# Fitting a minibinder to a DUF4019 domain

The target is a DUF4019 domain-containing protein from Acidobacteriota, and the sequence shown may be just one domain of it. The site is a face of β-strands bordered by loops. Nothing here comes from a binding experiment: every structure and effect is a prediction.

Target sequence: MPAGAQTVLDASIEDIDAGRYEKLYQEAADEWRQSATLEQSETTLRTLHEKLGSVRVRDFETAREEQTSTAPIPGHSLIVIYQTSFERGRGMETFTLVEHGGRWYLARYFVSSTALK

Starting binder: MSERERRRLLRIADMFYEAYERAKERGDDEIAEIAANFYLAFRVMAENGSSISESFYEAYRLFLARQ

Here is the predicted structure of the unmutated complex.
């Protein structure tokens, strides 16, 4: 994993776990801010926390670095997947990072879980 | 992971890519984003040979039921 990407991933995880959603949003990729407002993002993240609770353990599953010209994530990207146990259920967390101008940014954070209805 | 399991995951990923494209074409950004994320997850898991947990398959089935 590129060192810059690891740093952004670690910071993003810390912000999510601490509920620092505005910081996460303002440091995210342009792609994220173009697809959602701060209010929408905070509501989504807060709802995830309300339904799932805090993370108990985050087990790394896999990561894949890609260079592609096609949607949904054209360019230089890194997709990182965790199998995560939350207080109220298990889920899979998918972090999608992109490189722009030699720097890495979080472009997507997605949780799938049966505890989300 | 067996080759059969890998091919199954790639077929699921292809389904989500198609759903993503259809959602984008009709301007359904919410569905497009969900489909994009499932596509990326299934494709990466298949290409890297990672196992899919029962809970992930259950979440996938629940999403399909809402469509």
């Amino acid at each position: 994993m590129p060192a810059g990407a690891q740093t952004v991933l670690d910071a993003s995880i810390e912000d999510i776990d601490a509920g620092r959603y505005e910081k996460l949003y303002q440091e995210a990729a342009d792609e994220w801010r173009q697809s959602a407002t701060l209010e929408q993002s905070e509501t989504t993240l807060r709802t995830l926390h309300e339904k799932l609770g805090s993370v108990r353990v985050r087990d790394f599953e896999t990561a894949r670095e890609e260079q592609t010209s096609t949607a949904p994530i054209p360019g230089h990207s890194l997709i990182v997947i965790y199998q995560t146990s939350f207080e109220r259920g298990r889920g899979m967390e998918t972090f999608t990072l992109v490189e722009h101008g030699g720097r890495w940014y979080l472009a997507r954070y997605f949780v799938s879980s049966t505890a989300l209805k | 992971m067996s080759e059969r399991e890998r091919r199954r995951l790639l077929r699921i990923a292809d389904m989500f890519y198609e759903a993503y494209e259809r959602a984008k074409e009709r301007g359904d950004d919410e569905i497009a984003e969900i489909a994009a994320n499932f596509y990326l997850a299934f494709r990466v898991m298949a290409e890297n040979g990672s196992s899919i947990s029962e809970s992930f398959y259950e979440a996938y089935r629940l999403f399909l039921a809402r469509q």

The binder has 67 residues in three helices. Helix 2 lies across the target's strands, with helix 1 beside the target's P72 loop and helix 3 near the target's S112 to T114. Each mutant carries several swaps in the binder and is compared with the template, the best design so far.

## 1. What do I34L, A36P and S50Q do?

Result: The mutant is a much poorer predicted binder. In helix 2, L34 leans more on target F110 and P36 reaches target R108, but proline lacks a backbone NH and may distort the helix. In the following loop, Q50 loses serine's hydrogen bond to target E61.

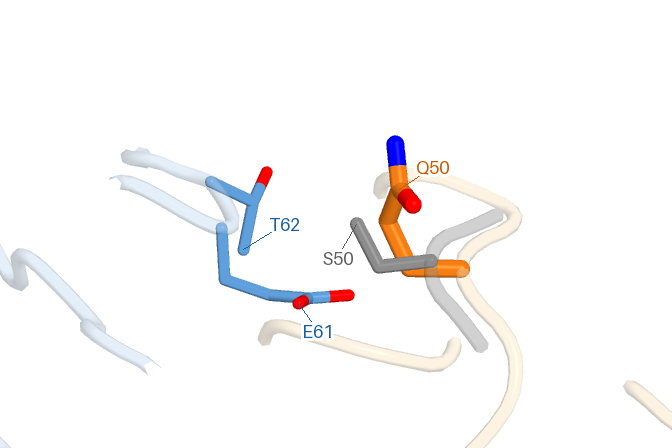
S50Q beside target E61 and T62, with the old side chain gray, the new one orange and target residues blue. In every panel, a dashed line is a polar contact in that particular model; the text goes by what most predictions agree on, which may be fewer bonds.

## 2. How does the binder take A36M, Y39M and L40K?

Result: Predicted affinity is far lower. All three original helix 2 residues rest against target P72, and the mutant cannot be placed reliably. Long, flexible replacements, one of them charged, may suit that nonpolar ring poorly.

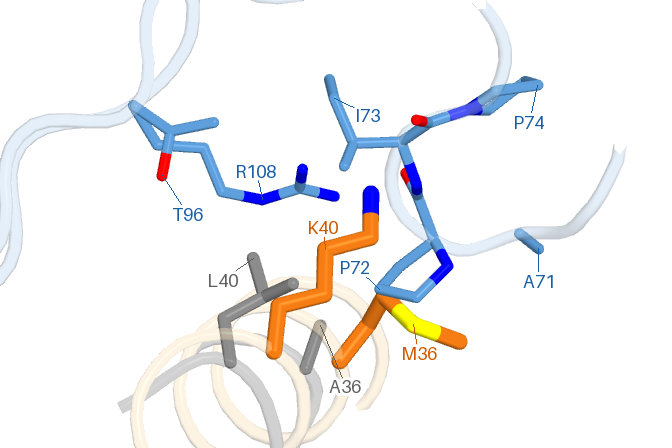
L40K and A36M laid onto the template's pose, near target P72, I73 and R108.

## 3. What follows from I34K, N48F and E58S?

Result: These swaps are expected to hurt badly, and the binding position becomes uncertain. Binder I34 only grazes target F110, while E58 lies against target T114. N48, at the end of helix 2, hydrogen-bonds to target T62, R64 and the A63 backbone. Phenylalanine's ring cannot do that, making it a plausible culprit.

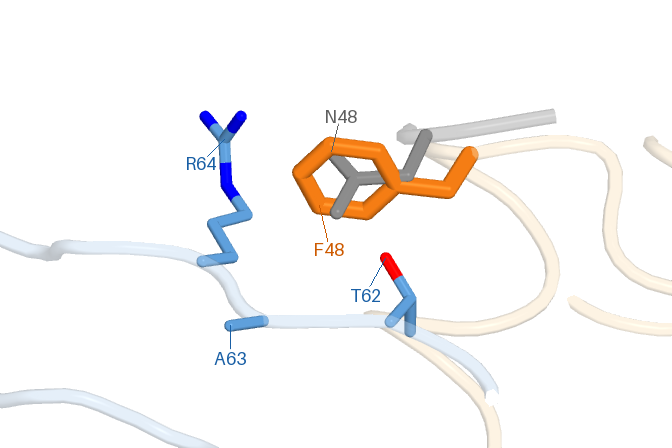
N48F with target T62, A63 and R64.

## 4. What about M45N with E58N?

Result: The pair is predicted to diminish binding sharply, leaving no dependable model of the complex. Binder M45 lies against target E61 and I81, and a short, polar asparagine probably covers the isoleucine poorly. The change to E58, beside target T114, may also contribute.

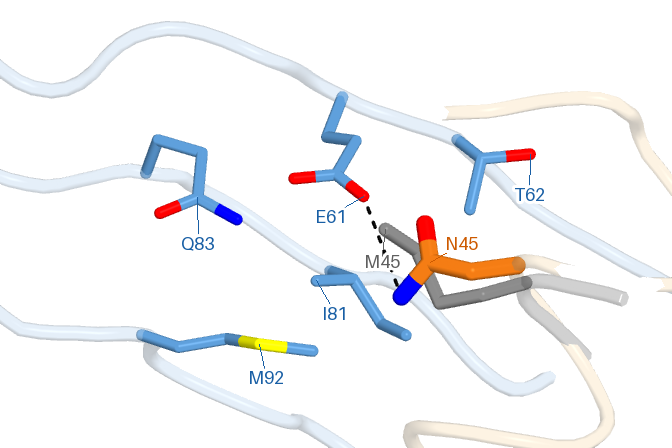
M45N among target E61, I81 and M92.

## 5. Where do E21K and F38Y lead?

Result: The mutant is a better predicted binder and becomes the template. Y38 keeps phenylalanine's contacts with target F110 and S112, and its hydroxyl allows a hydrogen bond to the serine. Binder I34 also settles against target F110. Position 21, in helix 1, has no lasting contact either way, so the tyrosine is the likelier contributor.

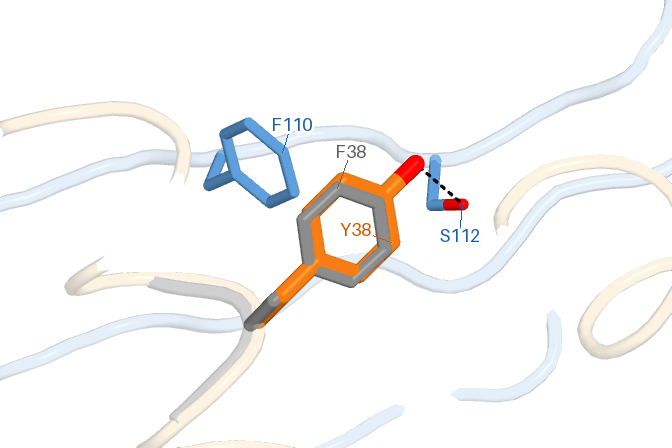
F38Y with target F110 and S112.

## 6. What is the effect of N48G and S51E?

Result: The predicted effect is negative. G48 merely brushes target T62, giving up asparagine's hydrogen bonds to that strand. The backbone of loop residue E51 bonds to target Q83, apparently too little to compensate.

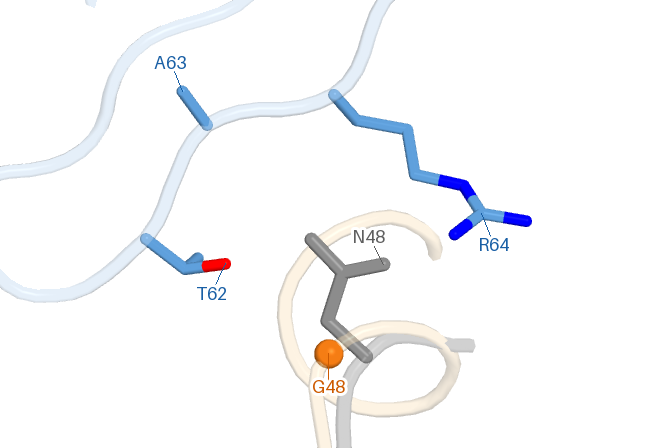
N48G beside target T62, A63 and R64.

## 7. How do E33N, N37D and E47K fare?

Result: Predicted affinity is higher, and all three helix 2 swaps enter the template. The salt bridge to target R108 passes from binder position 33 to D37, which still touches target F110, while N33 bonds to the arginine through its backbone. K47 stays against target R64, losing a salt bridge there but removing a negative charge near target E66. Any of these could account for the gain.

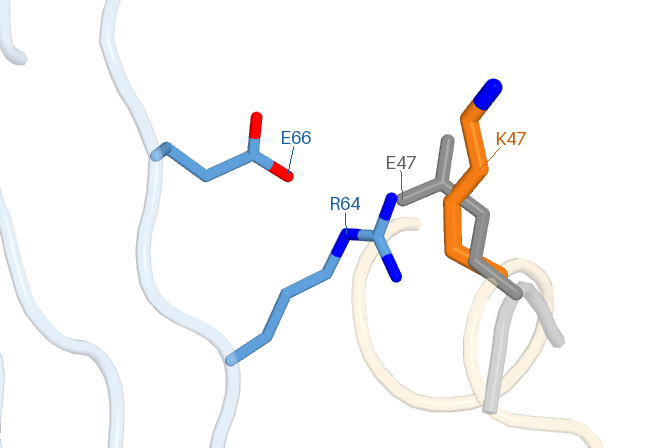
E47K with target R64 and E66.

## 8. What happens with Y38V, Y39V and R43Y?

Result: Predicted binding falls steeply, and no trustworthy placement emerges. The valines remove rings that meet target F110 and P72, and their branched shape is less comfortable in a helix. Y43 cannot keep arginine's salt bridge with target E66.

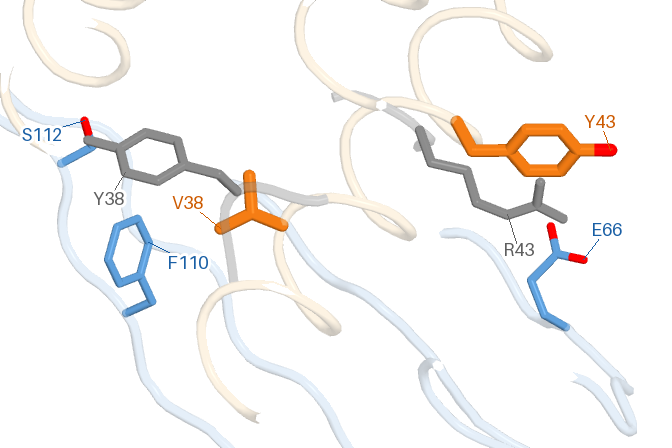
Y38V and R43Y with target E66, F110 and S112.

## 9. What do A41Q and S50V change?

Result: Predicted affinity is about the same, so the template stays. Binder A41 hardly reaches the strands, whereas Q41 meets target M92 and F110 and hydrogen-bonds to target T94 and S112. However, binder Y38 loses its own bond to that serine, so gains and losses may cancel. V50 sits against target E61 and T62, as serine does.

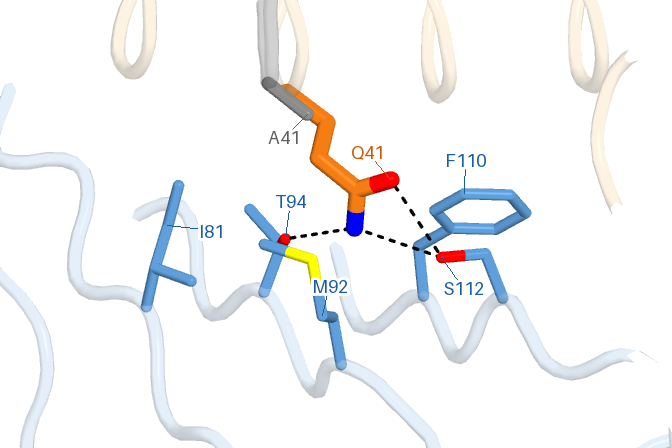
A41Q among target M92, T94, F110 and S112.

## 10. How does the design respond to A36L and D37H?

Result: The swaps are expected to hurt. L36 extends from target P72 to R108, and H37 hydrogen-bonds to target T94 and S112. Yet the salt bridge to target R108 disappears, and binder Y38 loses its contact with target F110 and its bond to S112. The new contacts seem to displace more useful ones.

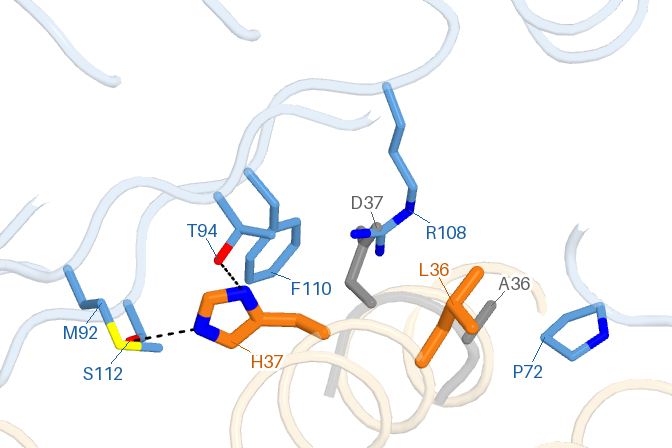
D37H and A36L near target P72, T94, R108, F110 and S112.

## 11. What comes of Y17E, Y38F and N48F?

Result: This is a far poorer predicted binder, with no reliable position on the target. Y17 in helix 1 only skims the target's P72 loop, and F38 restores a residue the starting design tolerates. That leaves F48, which again forfeits hydrogen bonds to target T62, A63 and R64, as the leading suspect.

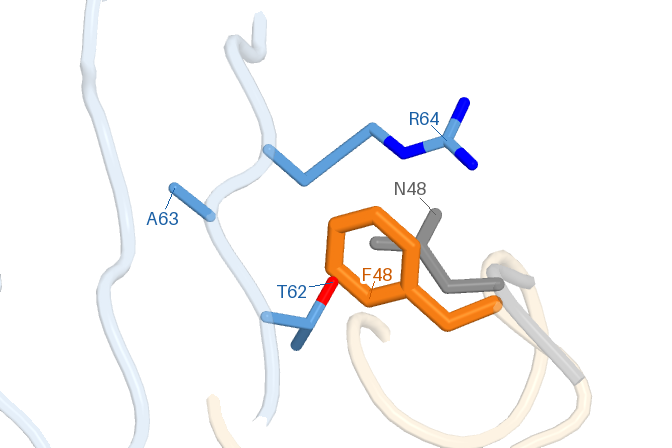
N48F next to target T62, A63 and R64.

## 12. What about A36G, L40T and S50V?

Result: Together they are predicted to boost binding, and they join the template. G36 and T40 both ease away from target P72, with T40 still against target I79. V50 keeps its contacts with target E61 and T62. Binder N33 trades its bond to target R108 for one to the target's S35 backbone. Smaller side chains may let helix 2 seat better.

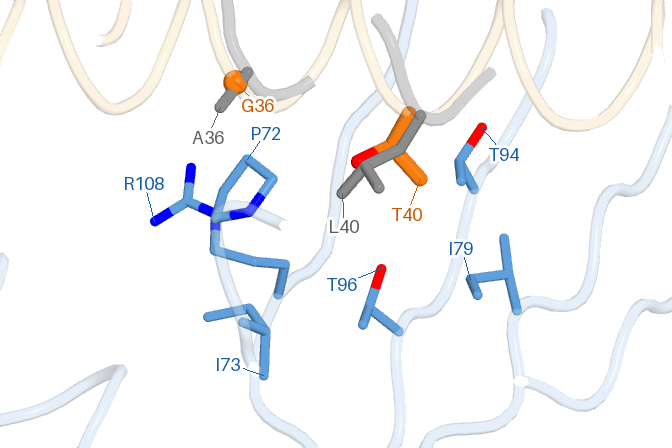
L40T and A36G near target P72, I79 and R108.

## 13. What do R43E, F56I and A59V bring?

Result: Predicted affinity is lower. E43 loses arginine's salt bridge to target E66. In helix 3, I56 scarcely reaches target M92 and S112, which phenylalanine covers, and V59 shifts from target S112 and S113 to T114. Binder E58 and L62 lose touch with that threonine, suggesting a displaced helix.

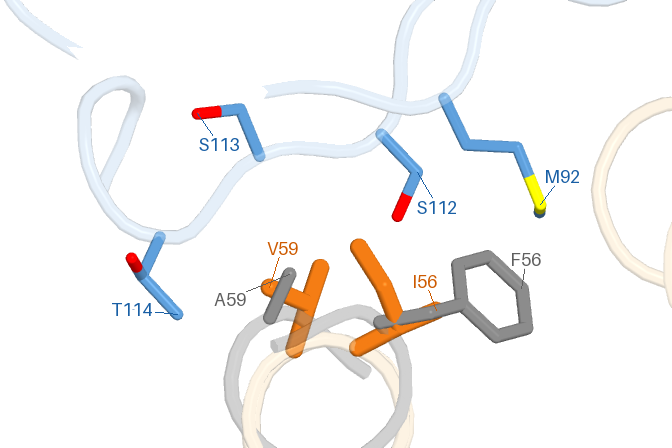
A59V and F56I with target M92, S112, S113 and T114.

## 14. How do V50P and A59I turn out?

Result: The predicted effect is strongly negative. P50 keeps target E61 but loses T62. I59 retains alanine's contacts with target S112 and S113, while binder F56 comes off that first serine. A stiffer loop or crowding under helix 3 could be responsible, though these modest contact changes do not explain so large a drop.

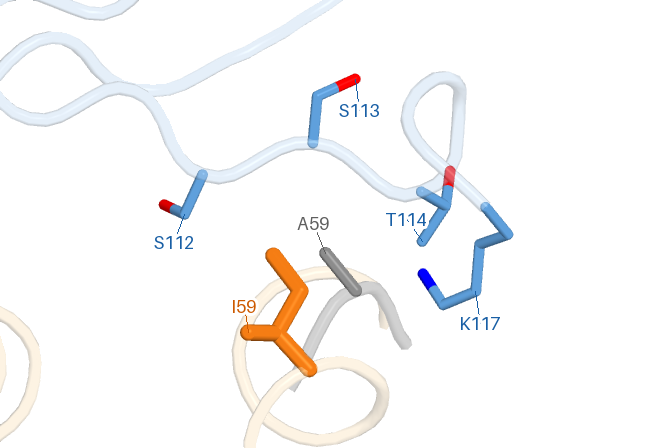
A59I beside target S112, S113 and T114.

## 15. What follows from Y17H, D37N and R66S?

Result: The mutant is a poorer predicted binder. N37 still touches target R108 and F110, but lacks the charge for a salt bridge. H17 keeps tyrosine's bond to the target's T70 backbone with less surface contact, and S66 in helix 3 gives up arginine's hold on target K117. Each loss may matter.

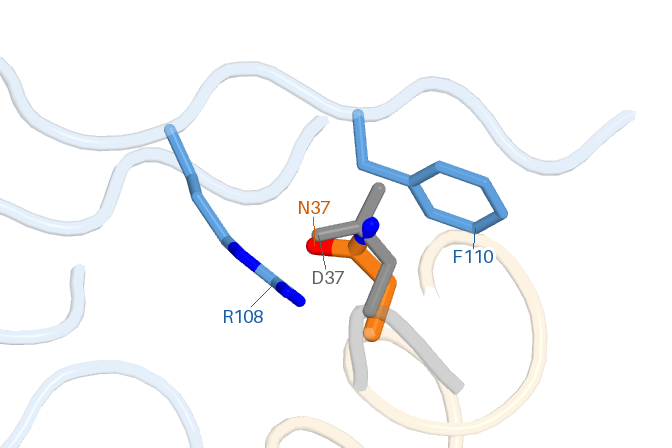
D37N with target R108 and F110.

## 16. What happens with Y38F, A41R and E58V?

Result: The combination is expected to hurt severely, and the complex cannot be modelled with confidence. Binder A41 faces target I81, M92, T94 and F110, a largely nonpolar patch where a long, charged arginine probably fits badly. The changes to Y38, against target F110, and E58, against target T114, may add to the damage.

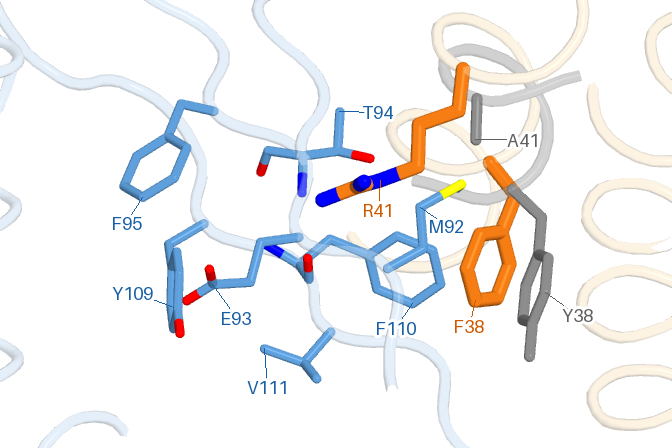
A41R and Y38F laid onto the template's pose, near target M92, T94 and F110.

## 17. Where do M45L, S55D and E58L lead?

Result: Predicted affinity is higher, making this the new template. L45 keeps methionine's contact with target M92 and adds I81, a natural partner for leucine. In helix 3, S55 only grazes target T114, whereas D55 hydrogen-bonds to both its side chain and its backbone. L58 largely withdraws from that threonine, so positions 45 and 55 are the likelier contributors.

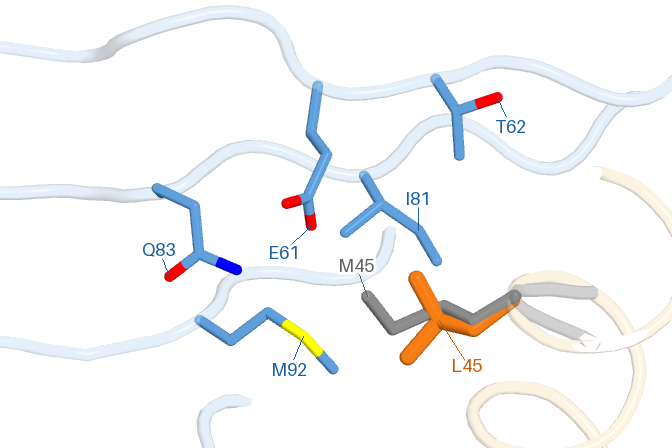
M45L among target E61, I81 and M92.

## 18. What is the effect of E5L, A41Q and Y60F?

Result: The swaps are predicted to diminish binding greatly. Positions 5 and 60 make no persistent target contact before or after. Q41 again bonds to target T94 and S112, but binder D55 loses a bond to target T114, and binder A59 and L62 lose contacts with that loop. A41Q also appears in the neutral mutant 9, so the different template or the other swaps probably matter.

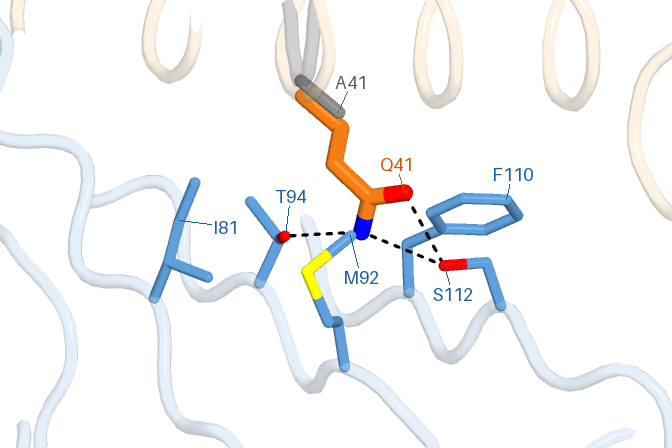
A41Q with target M92, T94, F110 and S112.

## The final design and what the target favors

Mutant 17 is the best design, a far better predicted binder than the start, with a confidently modelled interface. It carries E21K, E33N, A36G, N37D, F38Y, L40T, M45L, E47K, S50V, S55D and E58L.

Final binder: MSERERRRLLRIADMFYEAYKRAKERGDDEIANIAGDYYTAFRVLAKNGVSISEDFYLAYRLFLARQ

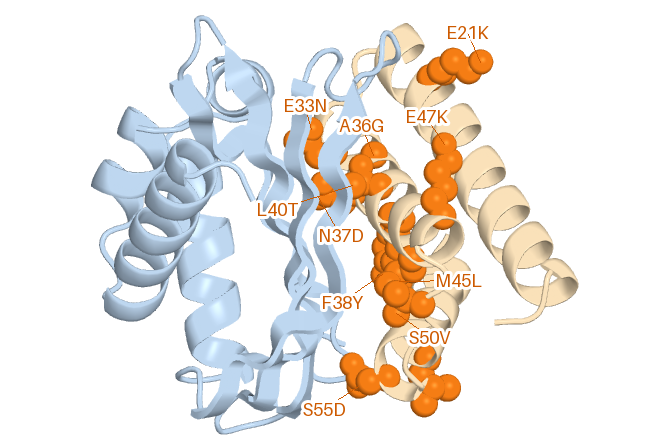
The final complex, with the target pale blue, the binder pale orange and the side chains that differ from the start as orange spheres.

No swap is tested alone, so these preferences are inferences. At the center, the predictions favor nonpolar binder residues: V44 and L45 over target I79, I81 and M92, and aromatic rings at 38 against target F110 and at 56 against target M92. Binder Y20 and Y39 cover target P72.

Around them, the predictions favor matched polar partners: binder D37 for target R108, binder R43 for target E66, binder D55 for target T114, and binder N48 for the target strand from T62 to R64.

Small side chains are favored at binder positions 36 and 59, with threonine suiting 40. Alanine is the safest choice at 41, where glutamine adds hydrogen bonds without a predicted gain. The predictions argue against replacing N48, dropping the charge at 37 or 43, putting a polar residue at 45 or arginine at 41, and introducing proline at 36 or 50.